A nanobody against YtxJ, mutation by mutation

A cysteine, set in a loop just ahead of a helix, marks the binding site on the bacillithiol system redox-active protein YtxJ from Crocinitomicaceae. Around it lie serines, histidines, arginines and several hydrophobic side chains.

The target sequence is: MGLFSYGKSNSKKLDWIEISSIEELDQAIEKSMDEPSIFFKHSTRCSISSMALNRFESDWGEDCQGNLYFIDLIKNRDVSNALADKANVHHQSPQVIVLKSKERVFNASHSAISATEIFEKIN

The starting nanobody is: QVQLQESGGGLVQPGGSLRLSCAASGSIGSEYNMGWYRQAPGKQREPVAISFSDGTLEYAEPVKGRFTISRDNAQNKVYLQMNSLKPEDTAVYYCWLFDLDVEDESWGQGTQVTVSS

Backbone model:
């Protein structure tokens, strides 16, 4: 796989839970005590972010565990900044951060975002 | 607003080298990614090499080992050293910047690279 893998396949519709406030972020972090919390930070103004999101949605399997959270980087910069601070991860766009029991177990940005790698990390 | 100015394109024989430069000016945020995309005739624009704000470098598979991206943060410049050029590298090369503070991208007007015997 090269720097970018821009597929022509349509993205699946996944059960994204949008986070639009710090309170909702804190709730999603708390939920990581029960199942992994997977945060996808997406910018609608960024072609790399759109490519990464499409690929992630195409590769995410039905048997993958965890709650999928979506953070719109344009609308909710405060949420994105809070997550970066709480997870001790420097902001990038796009970016995925995975928490288990409130601890960061995985993060990746840009072409490194891989549904397969996330699945491997949370099992 | 960010303005990007490319230079260094041209005509070169297969196996030759070129060095592209791009200078960013205007209202640039404190953190940004910079790099190069290219578009060959009849094809979609594709990423070539990107220098991320955290120092990470990423290359498209066809150019690995032949192209090197480098960055001068003090002058907001990015460079692409293109070695062992092949005819399939022929394209318009665009400088690209993504401003992480406003989550928006900017494009240069492009510089033509032609690799022909």
């Amino acid at each position: 796989m090269g720097l970018f893998s821009y597929g022509k396949s349509n993205s699946k519709k996944l059960d994204w839970i949008e986070i639009s406030s710090i309170e909702e972020l804190d709730q999603a972090i708390e939920k990581s005590m029960d199942e992994p919390s997977i945060f996808f930070k997406h910018s609608t103004r960024c072609s790399i972010s759109s490519m990464a999101l499409n690929r992630f949605e195409s590769d995410w399997g039905e048997d993958c565990q965890g709650n999928l959270y979506f953070i719109d980087l344009i609308k909710n910069r405060d949420v994105s900044n809070a997550l970066a601070d709480k997870a001790n991860v420097h902001h990038q766009s796009p970016q995925v951060i995975v928490l288990k029991s409130k601890e960061r177990v995985f993060n990746a940005s840009h072409s490194a975002i891989s549904a397969t790698e996330i699945f491997e990390k949370i099992n | 607003q960010v303005q990007l100015q490319e230079s260094g394109g041209g005509l070169v024989q297969p196996g030759g080298s070129l060095r592209l430069s791009c200078a960013a000016s205007g209202s640039i945020g404190s953190e940004y990614n910079m790099g190069w995309y290219r578009q060959a005739p009849g094809k979609q624009r594709e990423p070539v090499a990107i220098s991320f704000s955290d120092g990470t470098l990423e290359y498209a598979e066809p150019v690995k080992g032949r192209f090197t991206i480098s960055r001068d943060n003090a002058q907001n410049k990015v460079y692409l050293q293109m070695n062992s050029l092949k005819p399939e590298d022929t394209a318009v090369y665009y400088c690209w910047l993504f401003d992480l503070d406003v989550e928006d991208e900017s494009w240069g007007q492009g510089t033509q690279v032609t690799v022909s015997s």

Every structure and every shift in binding described here comes from computation, not experiment. Each candidate carries mutations in the nanobody and is compared with the baseline, the best design up to that point. Residues are numbered sequentially along each chain, not by an antibody scheme.

What does V102P do in CDR3, where the valine only grazes the target's R45 and R77? The modelled interface stays about level, so the baseline stands. Proline makes no lasting contact, while the nanobody's D101 gains packing and a salt bridge with target R77, to no net benefit.

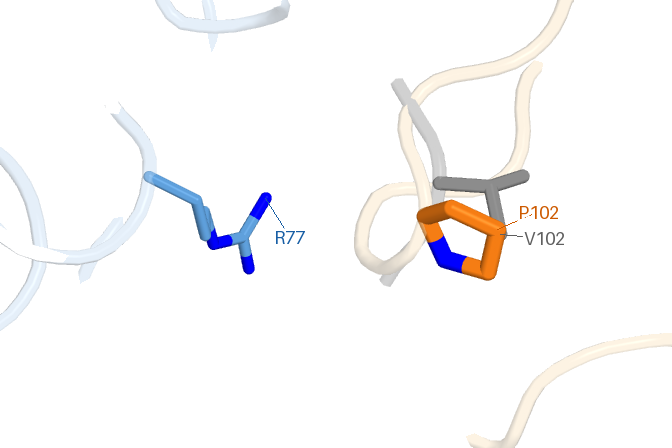
V102P beside target R77, with the old side chain in gray, the new one in orange and the target in blue. Dashes in these pictures mark polar contacts in a single prediction; a bond that most other predictions lack is treated as absent in the text.

How does E103L/D104L fare, given that E103 in CDR3 hydrogen-bonds to the target's S43, H91 and S93 and rests on L73, while D104 lies against target R45? The modelled interface deteriorates sharply, and no reliable binding position emerges. Leucine side chains cannot hydrogen-bond, so losing the polar network of E103 is a likely cause, though the two mutations are not separated.

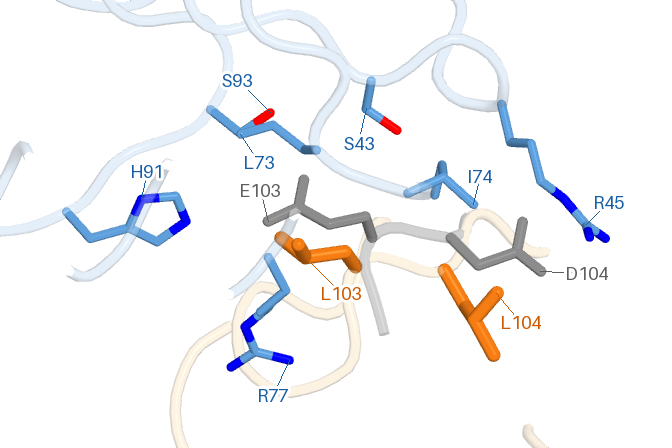
E103L/D104L among target S43, R45, L73, I74, R77, H91 and S93.

What follows from E31S in CDR1, where the glutamate hydrogen-bonds to the target's H90? The modelled interface hardly changes, and the mutation is not kept. The short serine has no steady partner, and framework Y37 picks up packing on target S47. The bond to H90 appears dispensable.

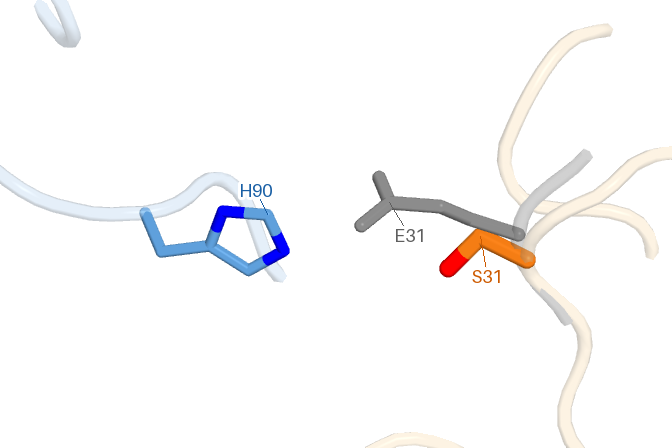
E31S near target H90.

What about Y59M/D104Q, replacing a CDR2 tyrosine that brushes the target's G2 and L3 and the aspartate lying against target R45? The modelled interface holds steady, and the baseline is unchanged. Neither new residue stays in touch with the target, though the nanobody's N33 gains a hydrogen bond to target H110. Position 104 apparently need not be acidic, which points to E103 as the costlier loss in the double leucine candidate.

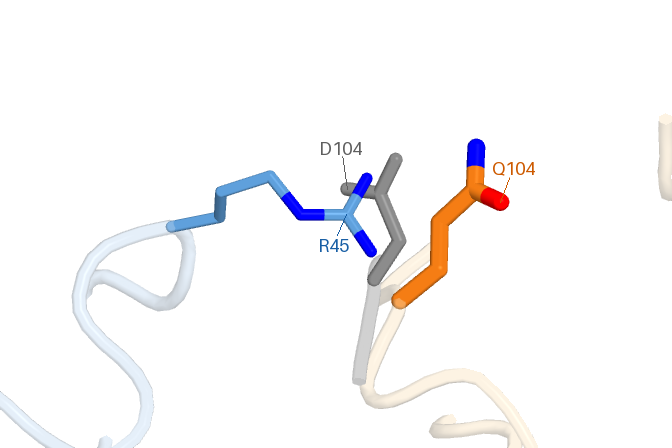
D104Q near target R45.

How does Y59Q behave alone, at that same glancing contact with target G2 and L3? The modelled interface is much the same, so the tyrosine stays. Glutamine makes no stable contact, suggesting that this position is peripheral.

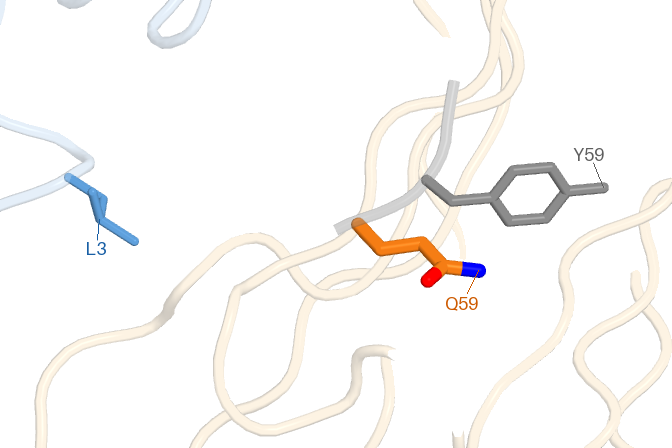
Y59Q near target L3.

What happens with N33P in CDR1, where the asparagine hydrogen-bonds to the target's Q92? The modelled interface improves, and this candidate becomes the baseline. Proline itself has no steady contact in this model, but the nanobody's E58 now hydrogen-bonds to the backbone of target L3 and packs on F4, and its Q44 bonds to target K8. Proline restricts backbone motion, so it may help indirectly by holding the loop in a suitable shape.

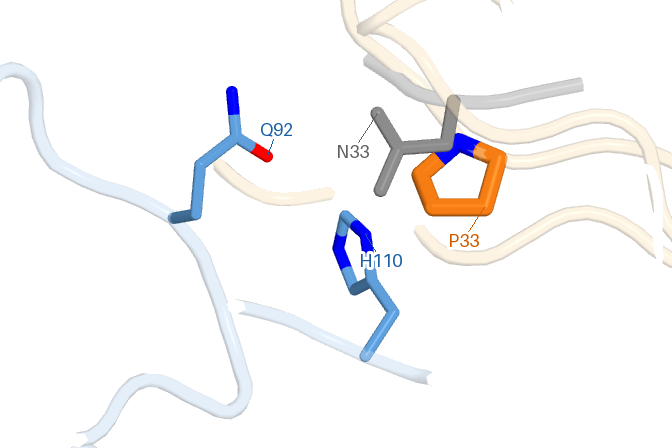
N33P with target Q92 and H110.

What is the effect of T56R, at a CDR2 position with no regular target contact? Here the modelled interface improves, and R56 joins P33 in the baseline. Arginine lies against target A112, and the nanobody's F98 regains packing on target S93. Hydrogen bonds from the nanobody's Q44, L100 and E103 to target K8, R77 and S43, respectively, drop away. Since alanine is uncharged, the arginine probably contributes through its reach.

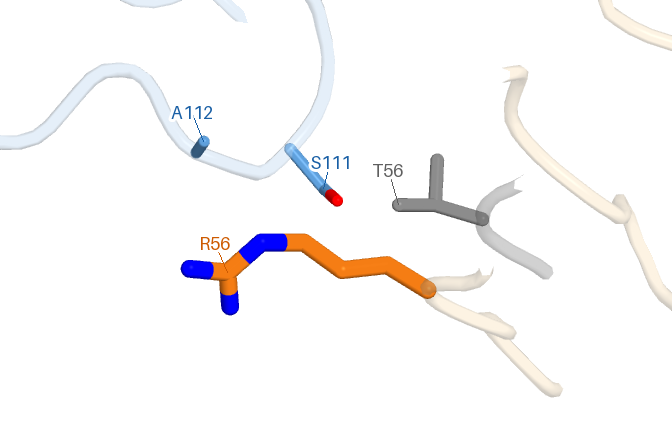
T56R with target S111 and A112.

What comes of E31R/Y59R, when E31 now makes a backbone hydrogen bond to target Q92 and Y59 skims target F4? The modelled interface neither gains nor loses appreciably, and the pair is set aside. R31 keeps the backbone bond and R59 skims F4 as before. A bond made through the main chain can survive even a reversal of charge.

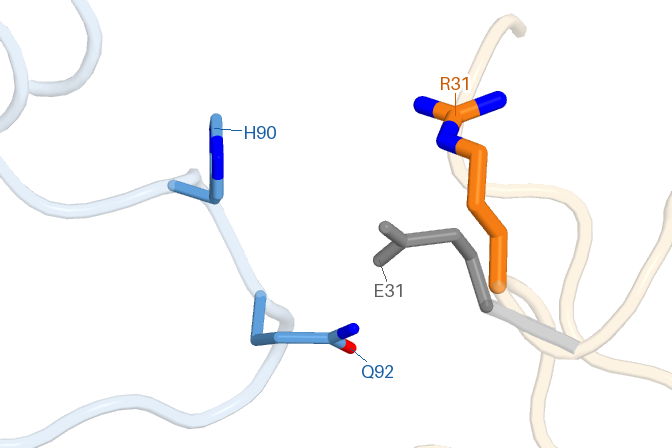
E31R with target H90 and Q92.

Where does R56W/E103S lead, with R56 lying on target A112 and E103 contacting target R77 and hydrogen-bonding to H91? The modelled interface deteriorates greatly. W56 rests on target H110, while S103 touches target I74 and makes a backbone bond to R45. Some contacts appear elsewhere, but the nanobody's S53, E58 and F98 lose their links to target Q92, L3 and S93, respectively. Serine is probably too short to do the glutamate's job, although the bulky tryptophan may share the blame.

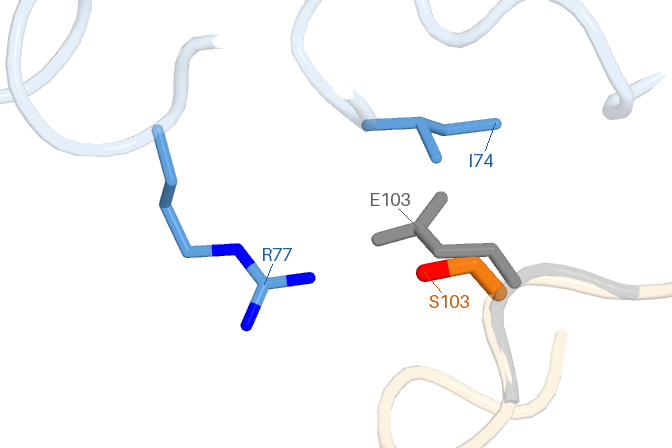
E103S with target I74 and R77, the old binder laid onto the new pose.

How does the target take F52H in CDR2, where phenylalanine nestles against its I48, H110 and S111? The modelled interface deteriorates severely, leaving no trustworthy arrangement of the two proteins. Histidine keeps a ring, but a smaller, more polar one, which probably covers the hydrophobic I48 poorly.

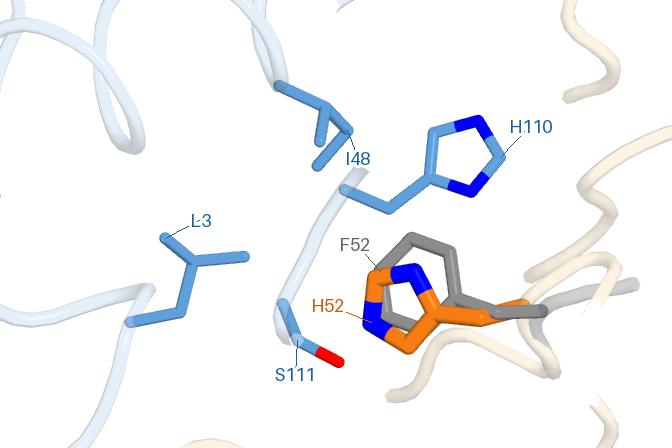
F52H laid onto the earlier design's pose, with target L3, I48, H110 and S111.

What does E58L bring to CDR2, where glutamate packs on target L3 and F4 and hydrogen-bonds to the L3 backbone? A large deterioration of the modelled interface follows, and the nanobody finds no settled position. Leucine might seem suited to such oily neighbours, but it cannot accept the backbone hydrogen bond, which may be what anchors this region.

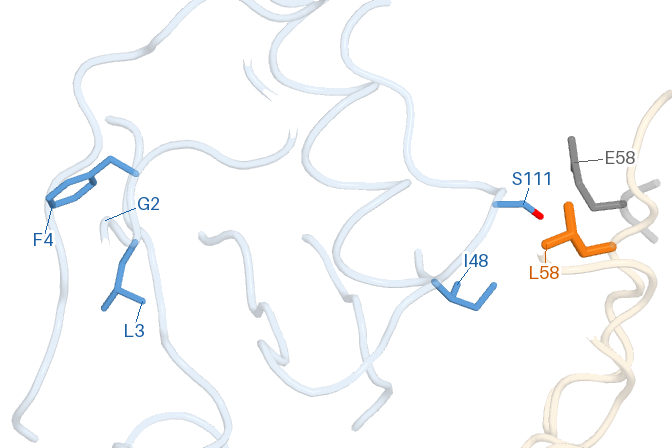
E58L with target G2, L3, F4, I48 and S111.

What happens on making P33L, given that the proline rests against target H110 in the current baseline? The modelled interface deteriorates heavily, with no dependable placement on the target. Leucine is hydrophobic too, but it is larger and frees the backbone, so the compact, rigid ring may be what counts.

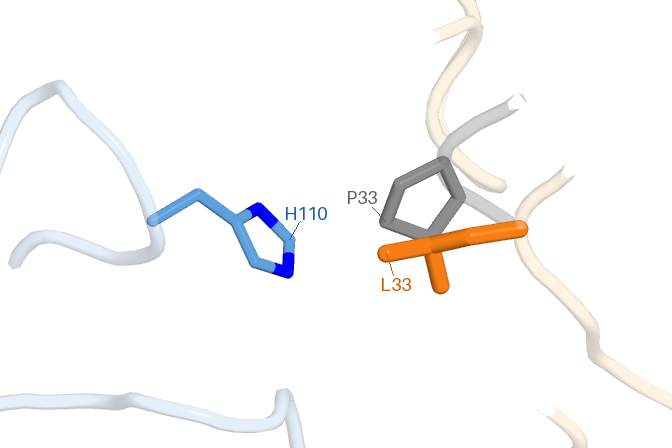
P33L near target H110.

How does E58D/L100F turn out, altering the glutamate at target L3 and F4 along with a CDR3 leucine that leans on target Q92? Again the modelled interface deteriorates steeply, and no convincing complex forms. Aspartate keeps the charge but is one carbon shorter and may not reach the L3 backbone. Phenylalanine could also crowd Q92, so neither mutation can be singled out.

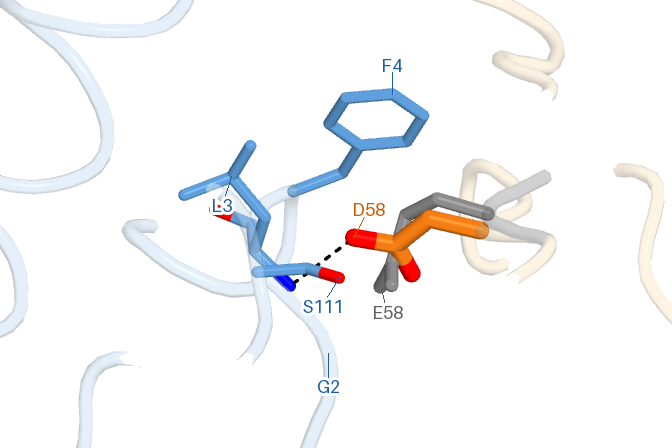
E58D with target G2, L3, F4 and S111.

What does E58W make of the same contacts with target L3 and F4? The modelled interface deteriorates by a wide margin, and the nanobody's placement becomes uncertain. Tryptophan offers ample surface but no carboxylate. Together, the variants at position 58 suggest a need for both the hydrogen-bond acceptor and the length of glutamate.

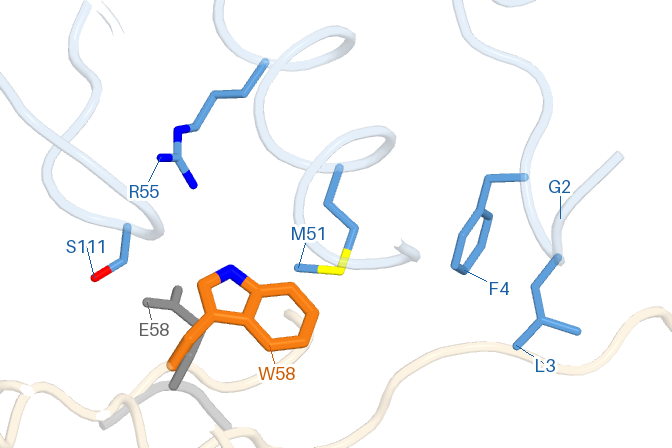
E58W with target G2, L3, F4, M51, R55 and S111.

What results from E31I, at the residue whose backbone bonds to target Q92? The modelled interface deteriorates, though less drastically. Isoleucine has no steady contact, and the nanobody's S53 and F98 lose their hold on target Q92 and S93, despite new contacts from its L100 and E103. Serine and arginine were tolerated here in earlier candidates, so a branched, hydrophobic side chain may sit badly at this polar edge.

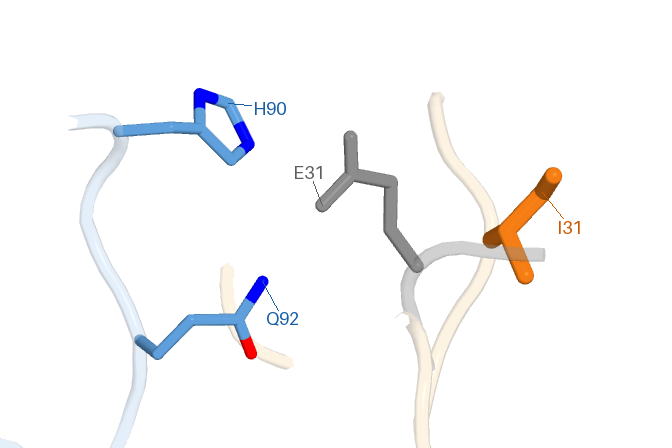
E31I with target H90 and Q92.

What does P33S do in place of the proline resting on target H110? The modelled interface deteriorates markedly. Serine makes no lasting contact, and although a few contacts form elsewhere, the nanobody's R56 leaves target A112, while its E58 and Y37 lose hydrogen bonds to target L3 and S47. Small size alone is evidently not enough, which fits the idea that proline's rigidity matters.

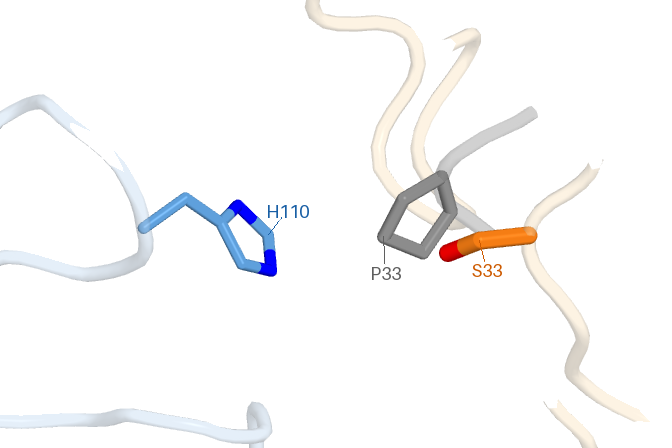
P33S near target H110.

What is the outcome of W96Y/F98Y in CDR3, where W96 covers target I48 and F98 sits on target C46 and S93? The modelled interface improves, and both mutations enter the baseline. The tyrosines preserve that packing, and Y98 adds a hydrogen bond to target S43. The nanobody's P33 also gains contact with target I48, and its E103 bonds to target R45 and S93. The added hydroxyl at 98 plausibly suits this serine-lined patch, but the smaller ring at 96 may help too, and neither is tried alone.

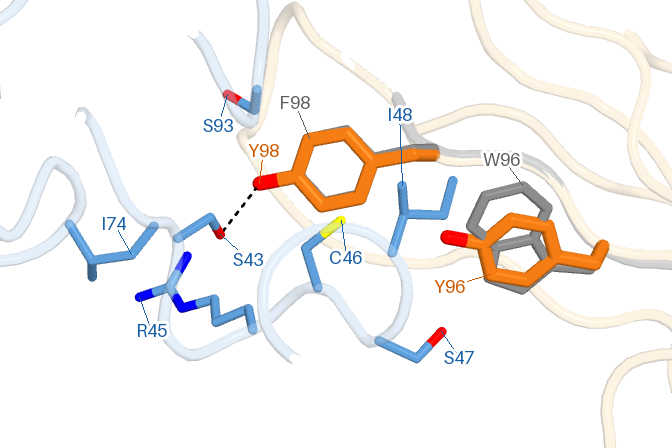
W96Y/F98Y with target S43, R45, C46, S47, I48, I74 and S93.

How does F52Q fare in place of the ring against target I48, H110 and S111? The modelled interface deteriorates dramatically, no credible pose is found, and F52 stays. As with histidine, a polar side chain seems unable to replace this broad hydrophobic face.

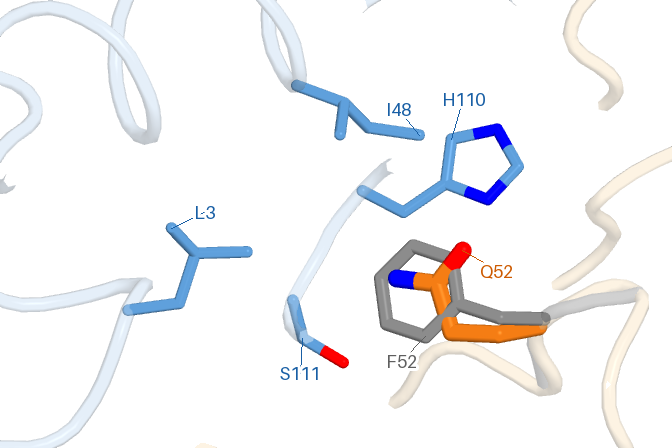
F52Q laid onto the earlier design's pose, with target L3, I48, H110 and S111.

The best design overall carries N33P/T56R/W96Y/F98Y. Its modelled interface is greatly improved over the start and is predicted with confidence.

Its sequence is: QVQLQESGGGLVQPGGSLRLSCAASGSIGSEYPMGWYRQAPGKQREPVAISFSDGRLEYAEPVKGRFTISRDNAQNKVYLQMNSLKPEDTAVYYCYLYDLDVEDESWGQGTQVTVSS

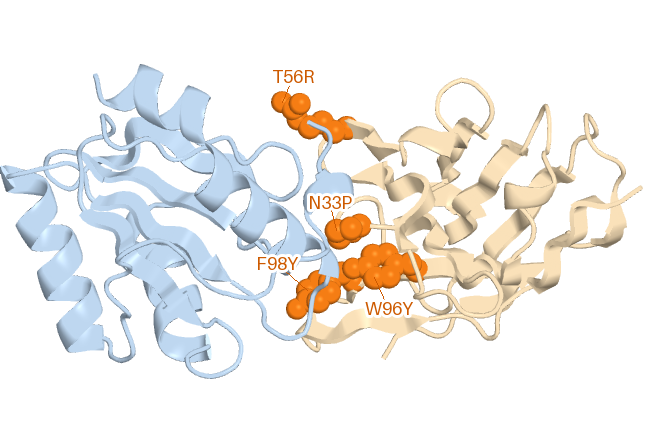
The whole final complex, with the target in pale blue, the binder in pale orange and the side chains that differ from the start as orange spheres.

The predictions favor a binder that surrounds the target's I48 with hydrophobic side chains, here P33, I50, F52 and Y96, with phenylalanine at 52 and proline at 33 also meeting target H110. At the target's L3 and F4 they favor glutamate at 58, able both to pack and to accept a backbone hydrogen bond. A long side chain at 56, such as arginine, reaches target A112.

Around the target's C46, the predictions favor rings combined with hydrogen bonding: tyrosines at 96 and 98, judged as a pair, and glutamate at 103 to engage target H91 and S93. The binder's Y37 and E105 bond to target S47, and its S53 to target Q92, though these positions are untested. Binder positions 59, 102 and 104 tolerate some change, as does 31 if it stays polar. The models argue against polar replacements for F52, giving up the proline at 33, and shortening the glutamates at 58 and 103 or making them hydrophobic, although the shorter replacements and both changes at 103 are seen only alongside other mutations.